Interviewer: The target is a CggR N-terminal DNA binding domain-containing protein from Euryarchaeota.

Target sequence: MIKGKNYKWKNSITKGIYREIEIIDRHIKVLKEIIVSEPIGIKRLSKNLGLSFYMTRYSLSVLEKKGLIKPSPSGAITTEKTKVFMQEVGEDLDKVIEEIQSIRRDLP

Starting minibinder: NEEELTEAEREELRQYVEIAKSKIEQLKENPTPNPKITEFIIEMLEEMIQGAEEDPEDALEIMRAIGPDMDDEEFYSEYYNEEDDQ

This is the structural model for those sequences.
């Protein structure tokens, strides 16, 4: 698990942005693993992704609340919202990239 | 140091850690019907306690999201695949 440990953040504002990116990345990685392996249980999800059980539990809770996954007798499965979500998150991230680039251009 | 939790946040984290420790003891005395789920929940709670020491900011965020029902047997039964234990 790499959390920017090789980079010394200069201030809390930029470290905070990176932390939010790590959280989103974790949720997307969990969702992608479910897409590929569904139905899949929490223990195998944790093992496949190299995540702790409690981090995996957290992502499952978030994804379920968003309606992107649901339980089944053999573990997590995706819903019909998942395909639309994956396209929409890509589009949103493209816009976030543009905004970050704009901020950078306004700095020395 | 500007990334550190406030004192109020540190106290909140300590309270969640104490809840996790209490839940572990309760599970040891009153296991779930499926002992493999009991074992899994205890291991997860132990990871949360260790995580609170290693990365307090991340742990607090996760513990807030999961809440005091961190030992919710129904959640684990819903996302548990018994074939993973075979």
């Amino acid at each position: 698990m790499i959390k920017g440990k090789n980079y010394k953040w200069k201030n809390s504002i930029t470290k905070g942005i990176y932390r939010e990116i790590e959280i989103i990345d974790r949720h997307i990685k969990v969702l992608k693993e479910i897409i590929v392996s569904e139905p899949i249980g929490i223990k195998r999800l944790s093992k496949n992704l190299g995540l702790s059980f409690y981090m995996t539990r957290y992502s499952l809770s978030v994804l379920e609340k968003k309606g992107l996954i649901k339980p089944s007798p053999s573990g997590a499965i995706t819903t019909e919202k998942t395909k639309v979500f994956m396209q929409e998150v890509g589009e949103d991230l493209d816009k976030v990239i543009e905004e970050i680039q704009s901020i950078r251009r306004d700095l020395p | 140091n500007e990334e550190e939790l406030t004192e109020a946040e540190r106290e909140e984290l300590r309270q969640y850690v104490e809840i996790a420790k209490s839940k572990i003891e309760q599970l040891k005395e009153n296991p779930t019907p499926n002992p493999k789920i009991t074992e899994f929940i205890i291991e997860m709670l132990e990871e949360m306690i260790q995580g609170a020491e290693e990365d307090p900011e991340d742990a607090l965020e996760i513990m807030r999201a999961i809440g005091p029902d961190m030992d919710d047997e129904e959640f684990y039964s819903e996302y548990y695949n018994e074939e993973d234990d075979q």

Designer: All structures and binding effects here are computed rather than measured.

Interviewer: Is a binder with Met44 to Gln and Glu47 to Trp likely to gain or lose affinity?

Designer: Likely to lose a great deal. Both original residues, in binder helix 2, rest against target Phe53 and Tyr54, and Glu47 hydrogen-bonds to their backbone. The variant cannot be placed reliably, so disruption of that patch is only an inference.

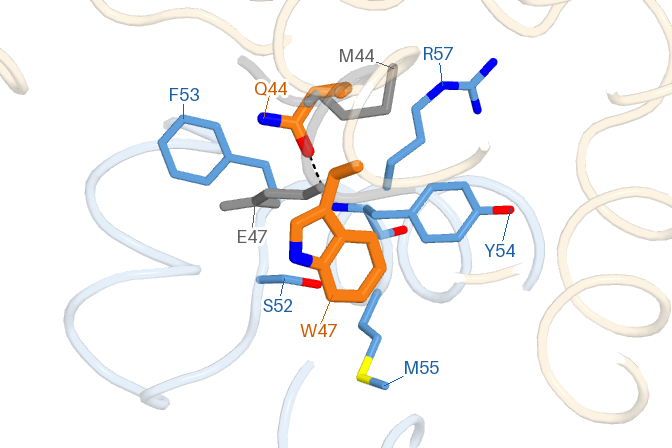
Binder Met44 to Gln and Glu47 to Trp near target Phe53 and Tyr54, with old side chains gray, new ones orange and target residues blue. Only one of the repeated predictions is pictured each time, with dashes for its possible hydrogen bonds; only those that persist from model to model count as bonds in the text.

Interviewer: Suppose Glu3 to Asp and Glu78 to Asp were present. Would it be a poorer binder?

Designer: No, it is predicted to be about as good. Binder Asp3 gains a salt bridge to target Lys15, while Asp78 still holds a negative charge near target Glu64. The starting design remains the running best.

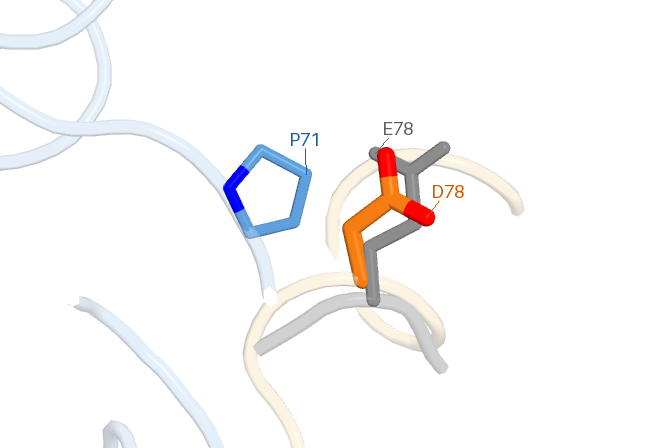
Binder Glu78 to Asp beside target Pro71.

Interviewer: Do Asp58 to Trp and Glu61 to Trp cost us any binding?

Designer: No, predicted binding holds. Binder position 58 trades a salt bridge with target Arg26 for contact with Arg19, Glu22 and Ile23, and Trp61 settles against target Ile23 and Tyr58. The extra packing brings no clear benefit, and neither substitution is kept.

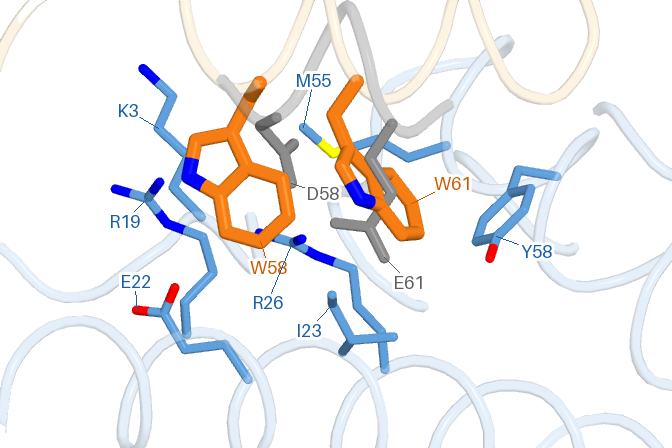
Binder Asp58 to Trp and Glu61 to Trp near target Arg19, Ile23, Arg26 and Tyr58.

Interviewer: Tell me whether Glu47 to Leu with Asp84 to Asn binds better or worse than the running best.

Designer: Far worse, by prediction. Binder Leu47 still touches target Phe53, but its side chain cannot hydrogen-bond to the backbone. In the binder's tail, Asn84 leaves target Arg44 for the Ser74 backbone, and Asp85 loses its salt bridge to target Lys43. Either region could be responsible.

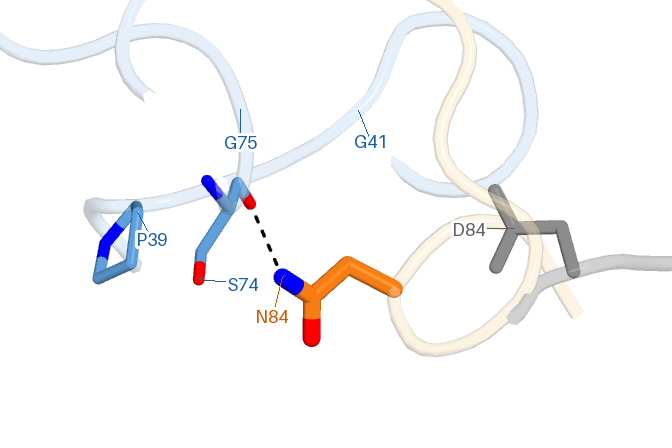
Binder Asp84 to Asn near target Gly41 and Ser74, with the old binder laid onto the new pose.

Interviewer: Are Met48 to Val and Asp58 to Ser deleterious to binding?

Designer: No, the pair is computed to be neutral. Binder Val48 still reaches target Tyr54, while Ser58 gives up the salt bridge to target Arg26, which again seems dispensable. The running best stands.

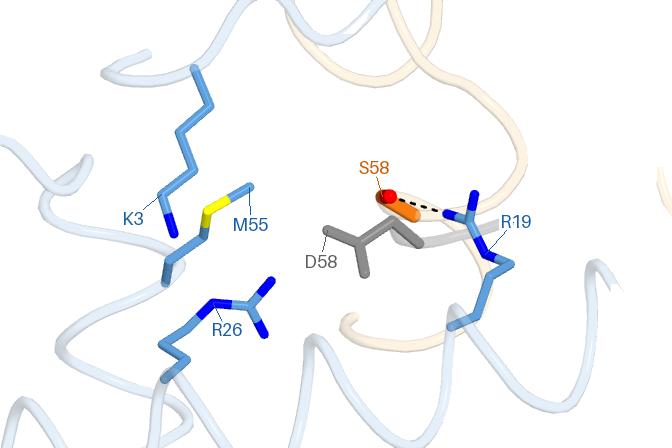
Binder Asp58 to Ser near target Arg19 and Arg26.

Interviewer: What do Phe40 to Tyr and Glu47 to Asn do to affinity?

Designer: They reduce predicted affinity. Binder Tyr40 preserves the contacts with target Ile42, Lys43 and Phe53. The shorter, uncharged Asn47 keeps the hydrogen bond to target Phe53's backbone, but loses its packing there and the bond to Tyr54, which may explain the decline.

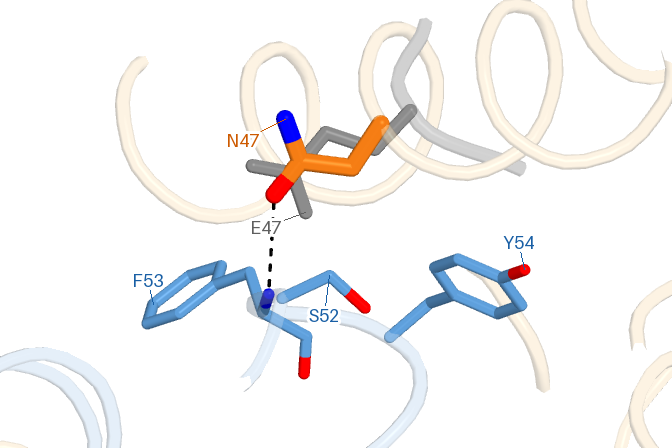
Binder Glu47 to Asn beside target Ser52, Phe53 and Tyr54.

Interviewer: Assess whether Glu61 to Ile with Tyr80 to Phe is likely to gain or lose affinity.

Designer: Likely to gain, and this becomes the running best. Binder Glu61 only grazes target Ile23 and Tyr58, whereas Ile61 nestles against them. Phe80 slips away from target Lys43. A compact hydrophobic residue may suit position 61, since the design with bulky Trp there shows no gain, but neither substitution is tested alone.

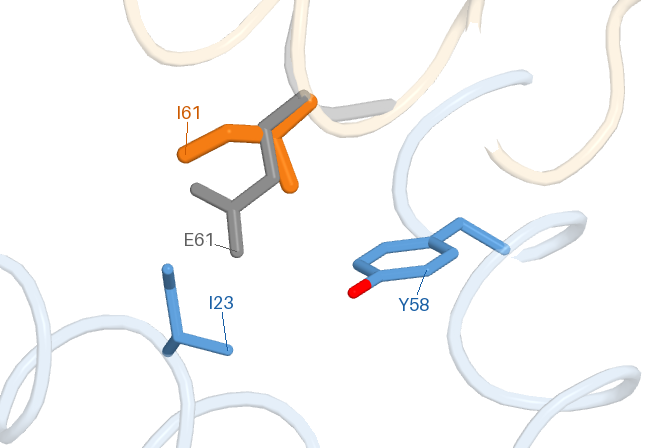
Binder Glu61 to Ile beside target Ile23 and Tyr58.

Interviewer: Suppose we add Met48 to Leu and Tyr79 to Phe. Would binding be poorer?

Designer: No, it is expected to be similar. Binder Leu48 stays against target Tyr54. Phe79 loses the hydrogen bond to target Glu64 but retains the ring's broad packing, including Leu60, Ile69 and Pro71, suggesting the hydroxyl is optional. Neither is carried forward.

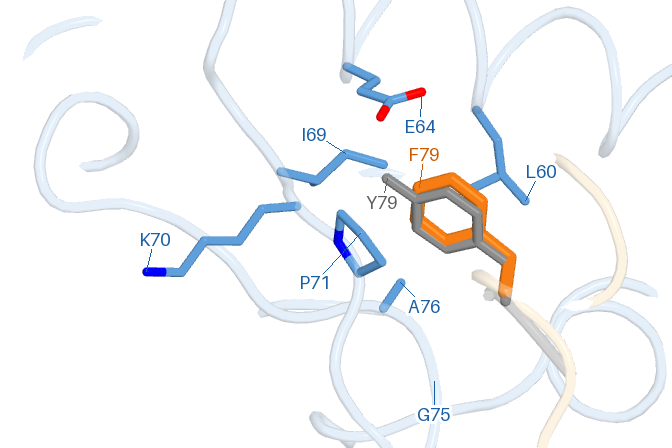
Binder Tyr79 to Phe among target Leu60, Glu64, Ile69 and Pro71.

Interviewer: Do Glu47 to Met and Glu57 to Leu cost us anything?

Designer: Yes, much of the predicted binding. Binder Met47 lies against target Phe53 and Tyr54 without a hydrogen bond to the backbone, while Leu57 adds contact with target Arg19. Packing alone seems a poor replacement for Glu47's carboxylate.

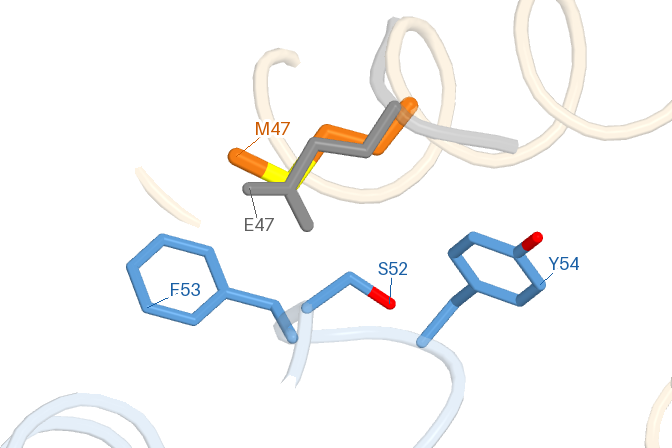
Binder Glu47 to Met beside target Ser52, Phe53 and Tyr54.

Interviewer: Do Ala65 to Tyr and Glu78 to Ala leave binding better or worse than the running best?

Designer: Better, as modelled, and both are kept. Binder Ala65 reaches only target Tyr58, while Tyr65 also covers Ser61 and Val62. Ala78 still touches target Pro71 and removes a negative charge near Glu64. Added packing and reduced repulsion could both contribute.

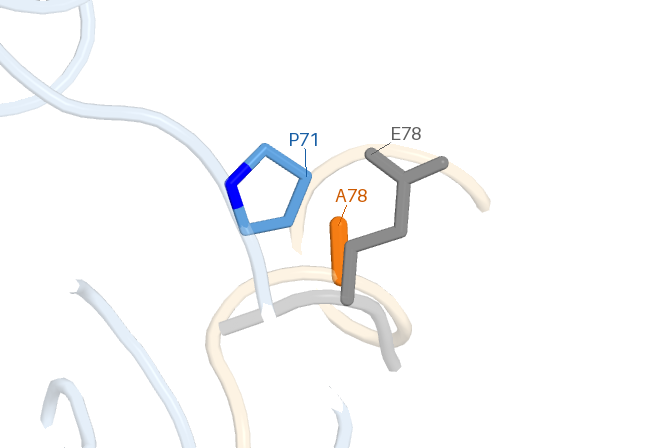
Binder Glu78 to Ala beside target Pro71.

Interviewer: Are Glu54 to Lys and Tyr76 to Trp deleterious?

Designer: Yes, they are predicted to be. Binder Trp76 gains contact with target Ile42 but loses tyrosine's hydrogen bond to Arg57, which may need a polar partner. Binder position 54 has no stable contact either way, though adding positive charge could matter against such a basic target.

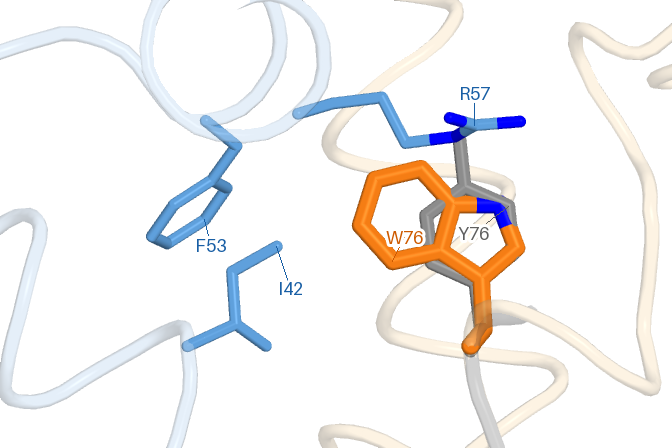
Binder Tyr76 to Trp near target Ile42, Phe53 and Arg57.

Interviewer: What happens to affinity with Asp72 to Glu and Ala78 to Tyr?

Designer: Computed affinity falls sharply. Binder Glu72 turns a glancing contact with target Arg57 into a salt bridge, but binder Tyr76 loses its hydrogen bond to that arginine. Tyr78 touches only target Pro71, as alanine does. Competition for the arginine or excess bulk is possible, but the contacts hardly explain so large a drop.

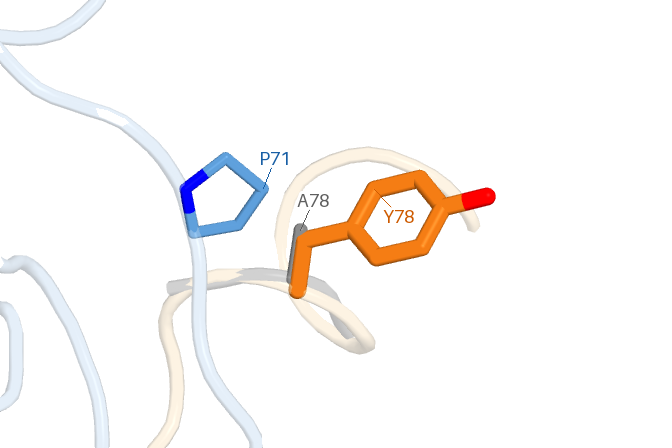
Binder Ala78 to Tyr beside target Pro71.

Interviewer: Is Asp55 to Glu with Ile62 to Leu likely to gain or lose affinity?

Designer: Likely to lose heavily. Binder position 55 loses its salt bridge to target Arg19. Leu62 keeps isoleucine's contacts with target Tyr54, Met55 and Tyr58, but hydrogen bonds and packing around Tyr54 rearrange, and binder Asp58 parts from target Arg26. These conservative substitutions may shift how binder helix 3 sits.

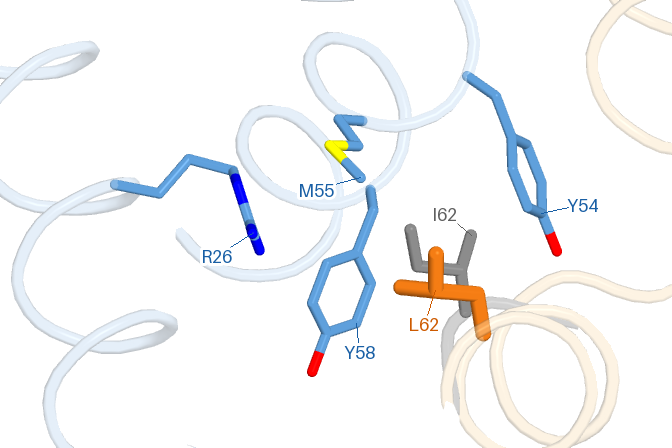
Binder Ile62 to Leu near target Tyr54, Met55 and Tyr58.

Interviewer: Suppose Ile66 to Thr and Tyr76 to Asp were present. Would it be a poorer binder?

Designer: No, a better one by prediction, and the new running best. Binder Asp76 replaces a hydrogen bond and packing with a salt bridge to target Arg57. Position 66 moves from that arginine to target Tyr58, while binder Met70 closes against the arginine and binder Glu4 pairs with target Lys15. Charge pairing plausibly helps, though the substitutions share the credit.

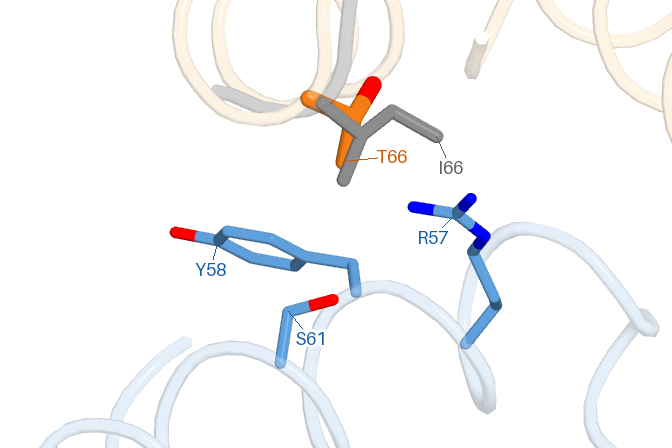
Binder Ile66 to Thr near target Arg57, Tyr58 and Ser61.

Interviewer: Do Glu2 to Arg and Glu57 to Asp cost any binding?

Designer: Yes, modelled binding weakens. Binder Arg2 newly touches target Gly16, and Asp57 retains a salt bridge to target Arg19. Binder Glu3 takes over target Lys15 from Glu4. Binder Thr66 and Met70 lose contact with target Tyr58 and Tyr54, respectively, so the cost may be indirect.

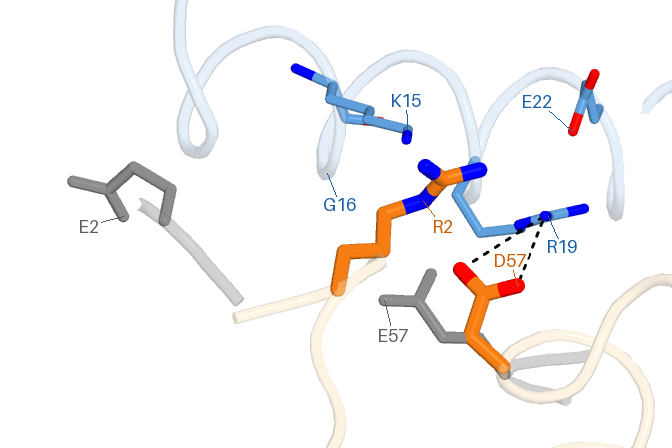
Binder Glu2 to Arg and Glu57 to Asp near target Lys15, Gly16 and Arg19, with the old binder laid onto the new pose.

Interviewer: Tell me whether Asp76 to Ser with Tyr79 to Asn binds better or worse than the running best.

Designer: Far worse, as computed. Binder Ser76 loses the salt bridge to target Arg57. Asn79 keeps only target Pro71 from the ring's broad contact surface, and its backbone bond to target Ile42 disappears. Both losses probably loosen binder helix 4.

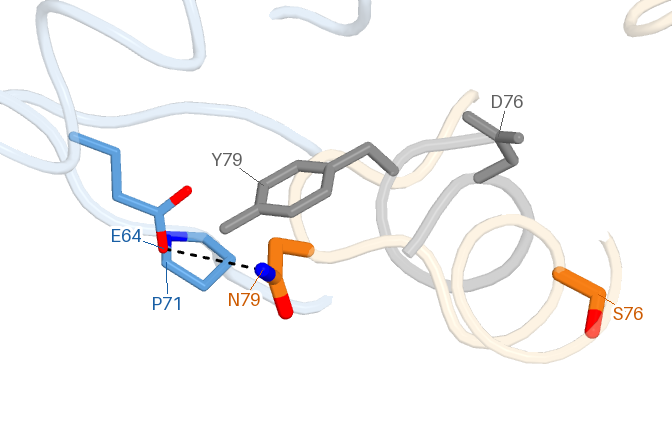
Binder Asp76 to Ser and Tyr79 to Asn with target Glu64 and Pro71, the old binder laid onto the new pose.

Interviewer: Are Glu4 to Asn and Phe40 to Tyr deleterious?

Designer: Yes, severely so in the prediction. Binder Glu4 pairs with target Lys15, and Phe40 sits against target Ile42, Lys43 and Phe53. No dependable bound arrangement emerges for the variant, so the cause stays uncertain.

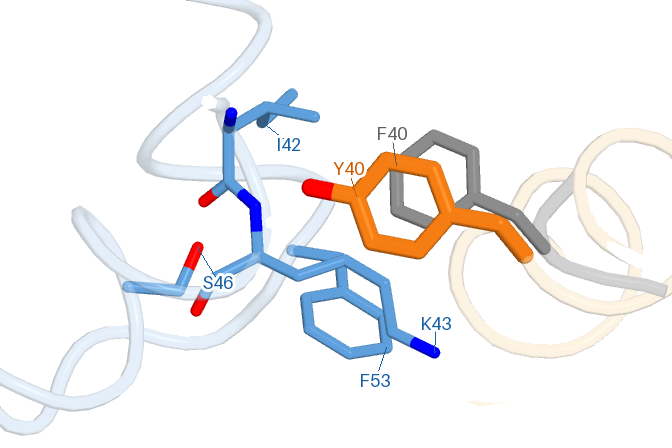
Binder Phe40 to Tyr near target Ile42, Lys43 and Phe53, with the variant laid onto the earlier design's pose.

Interviewer: What do Glu43 to Asp and Phe75 to Val do to affinity?

Designer: They are expected to reduce it. Binder Asp43 still meets target Phe53. Phe75 spans target Arg57, Leu60, Ser61 and Glu64, whereas the smaller Val75 merely brushes Arg57 and Ser61, making the missing ring the likelier cause.

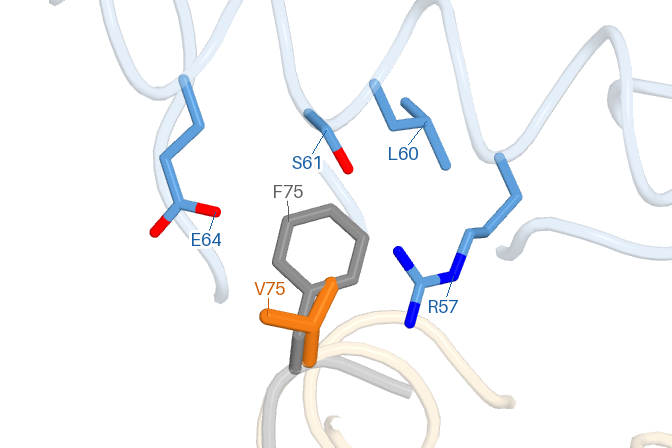
Binder Phe75 to Val near target Arg57, Leu60, Ser61 and Glu64.

Interviewer: Which design is best overall?

Designer: The one carrying Glu61 to Ile, Tyr80 to Phe, Ala65 to Tyr, Glu78 to Ala, Ile66 to Thr and Tyr76 to Asp. It is predicted to bind far better than the start, with a confidently modelled interface.

Its sequence: NEEELTEAEREELRQYVEIAKSKIEQLKENPTPNPKITEFIIEMLEEMIQGAEEDPEDALIIMRYTGPDMDDEEFDSAYFNEEDDQ

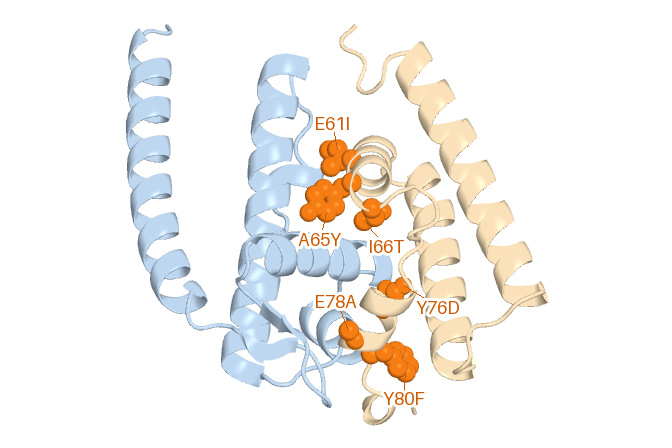
The final complex, with the target pale blue, the binder pale orange and side chains that differ from the start as orange spheres.

Interviewer: What does this target want from a binder?

Designer: The predictions favor hydrophobic packing bordered by well-placed acids, although paired substitutions make each position's role an inference. They favor binder Glu47 against the backbone at target Phe53, with Phe40 and Met44 packing nearby, and aromatic rings at binder 75 and 79 around target Leu60. Binder Ile61, Ile62 and Tyr65 cover the surface around target Ile23 and Tyr58.

For charge, they favor binder Asp76 facing target Arg57, Asp55 facing target Arg19, and a small neutral residue at binder 78, near target Glu64. Binder positions 48 and 58 appear tolerant. The predictions argue against replacing binder Glu47, removing the rings at 75 or 79, putting Tyr at 40 or 78, or assuming that conservative substitutions at 55 and 62 are harmless.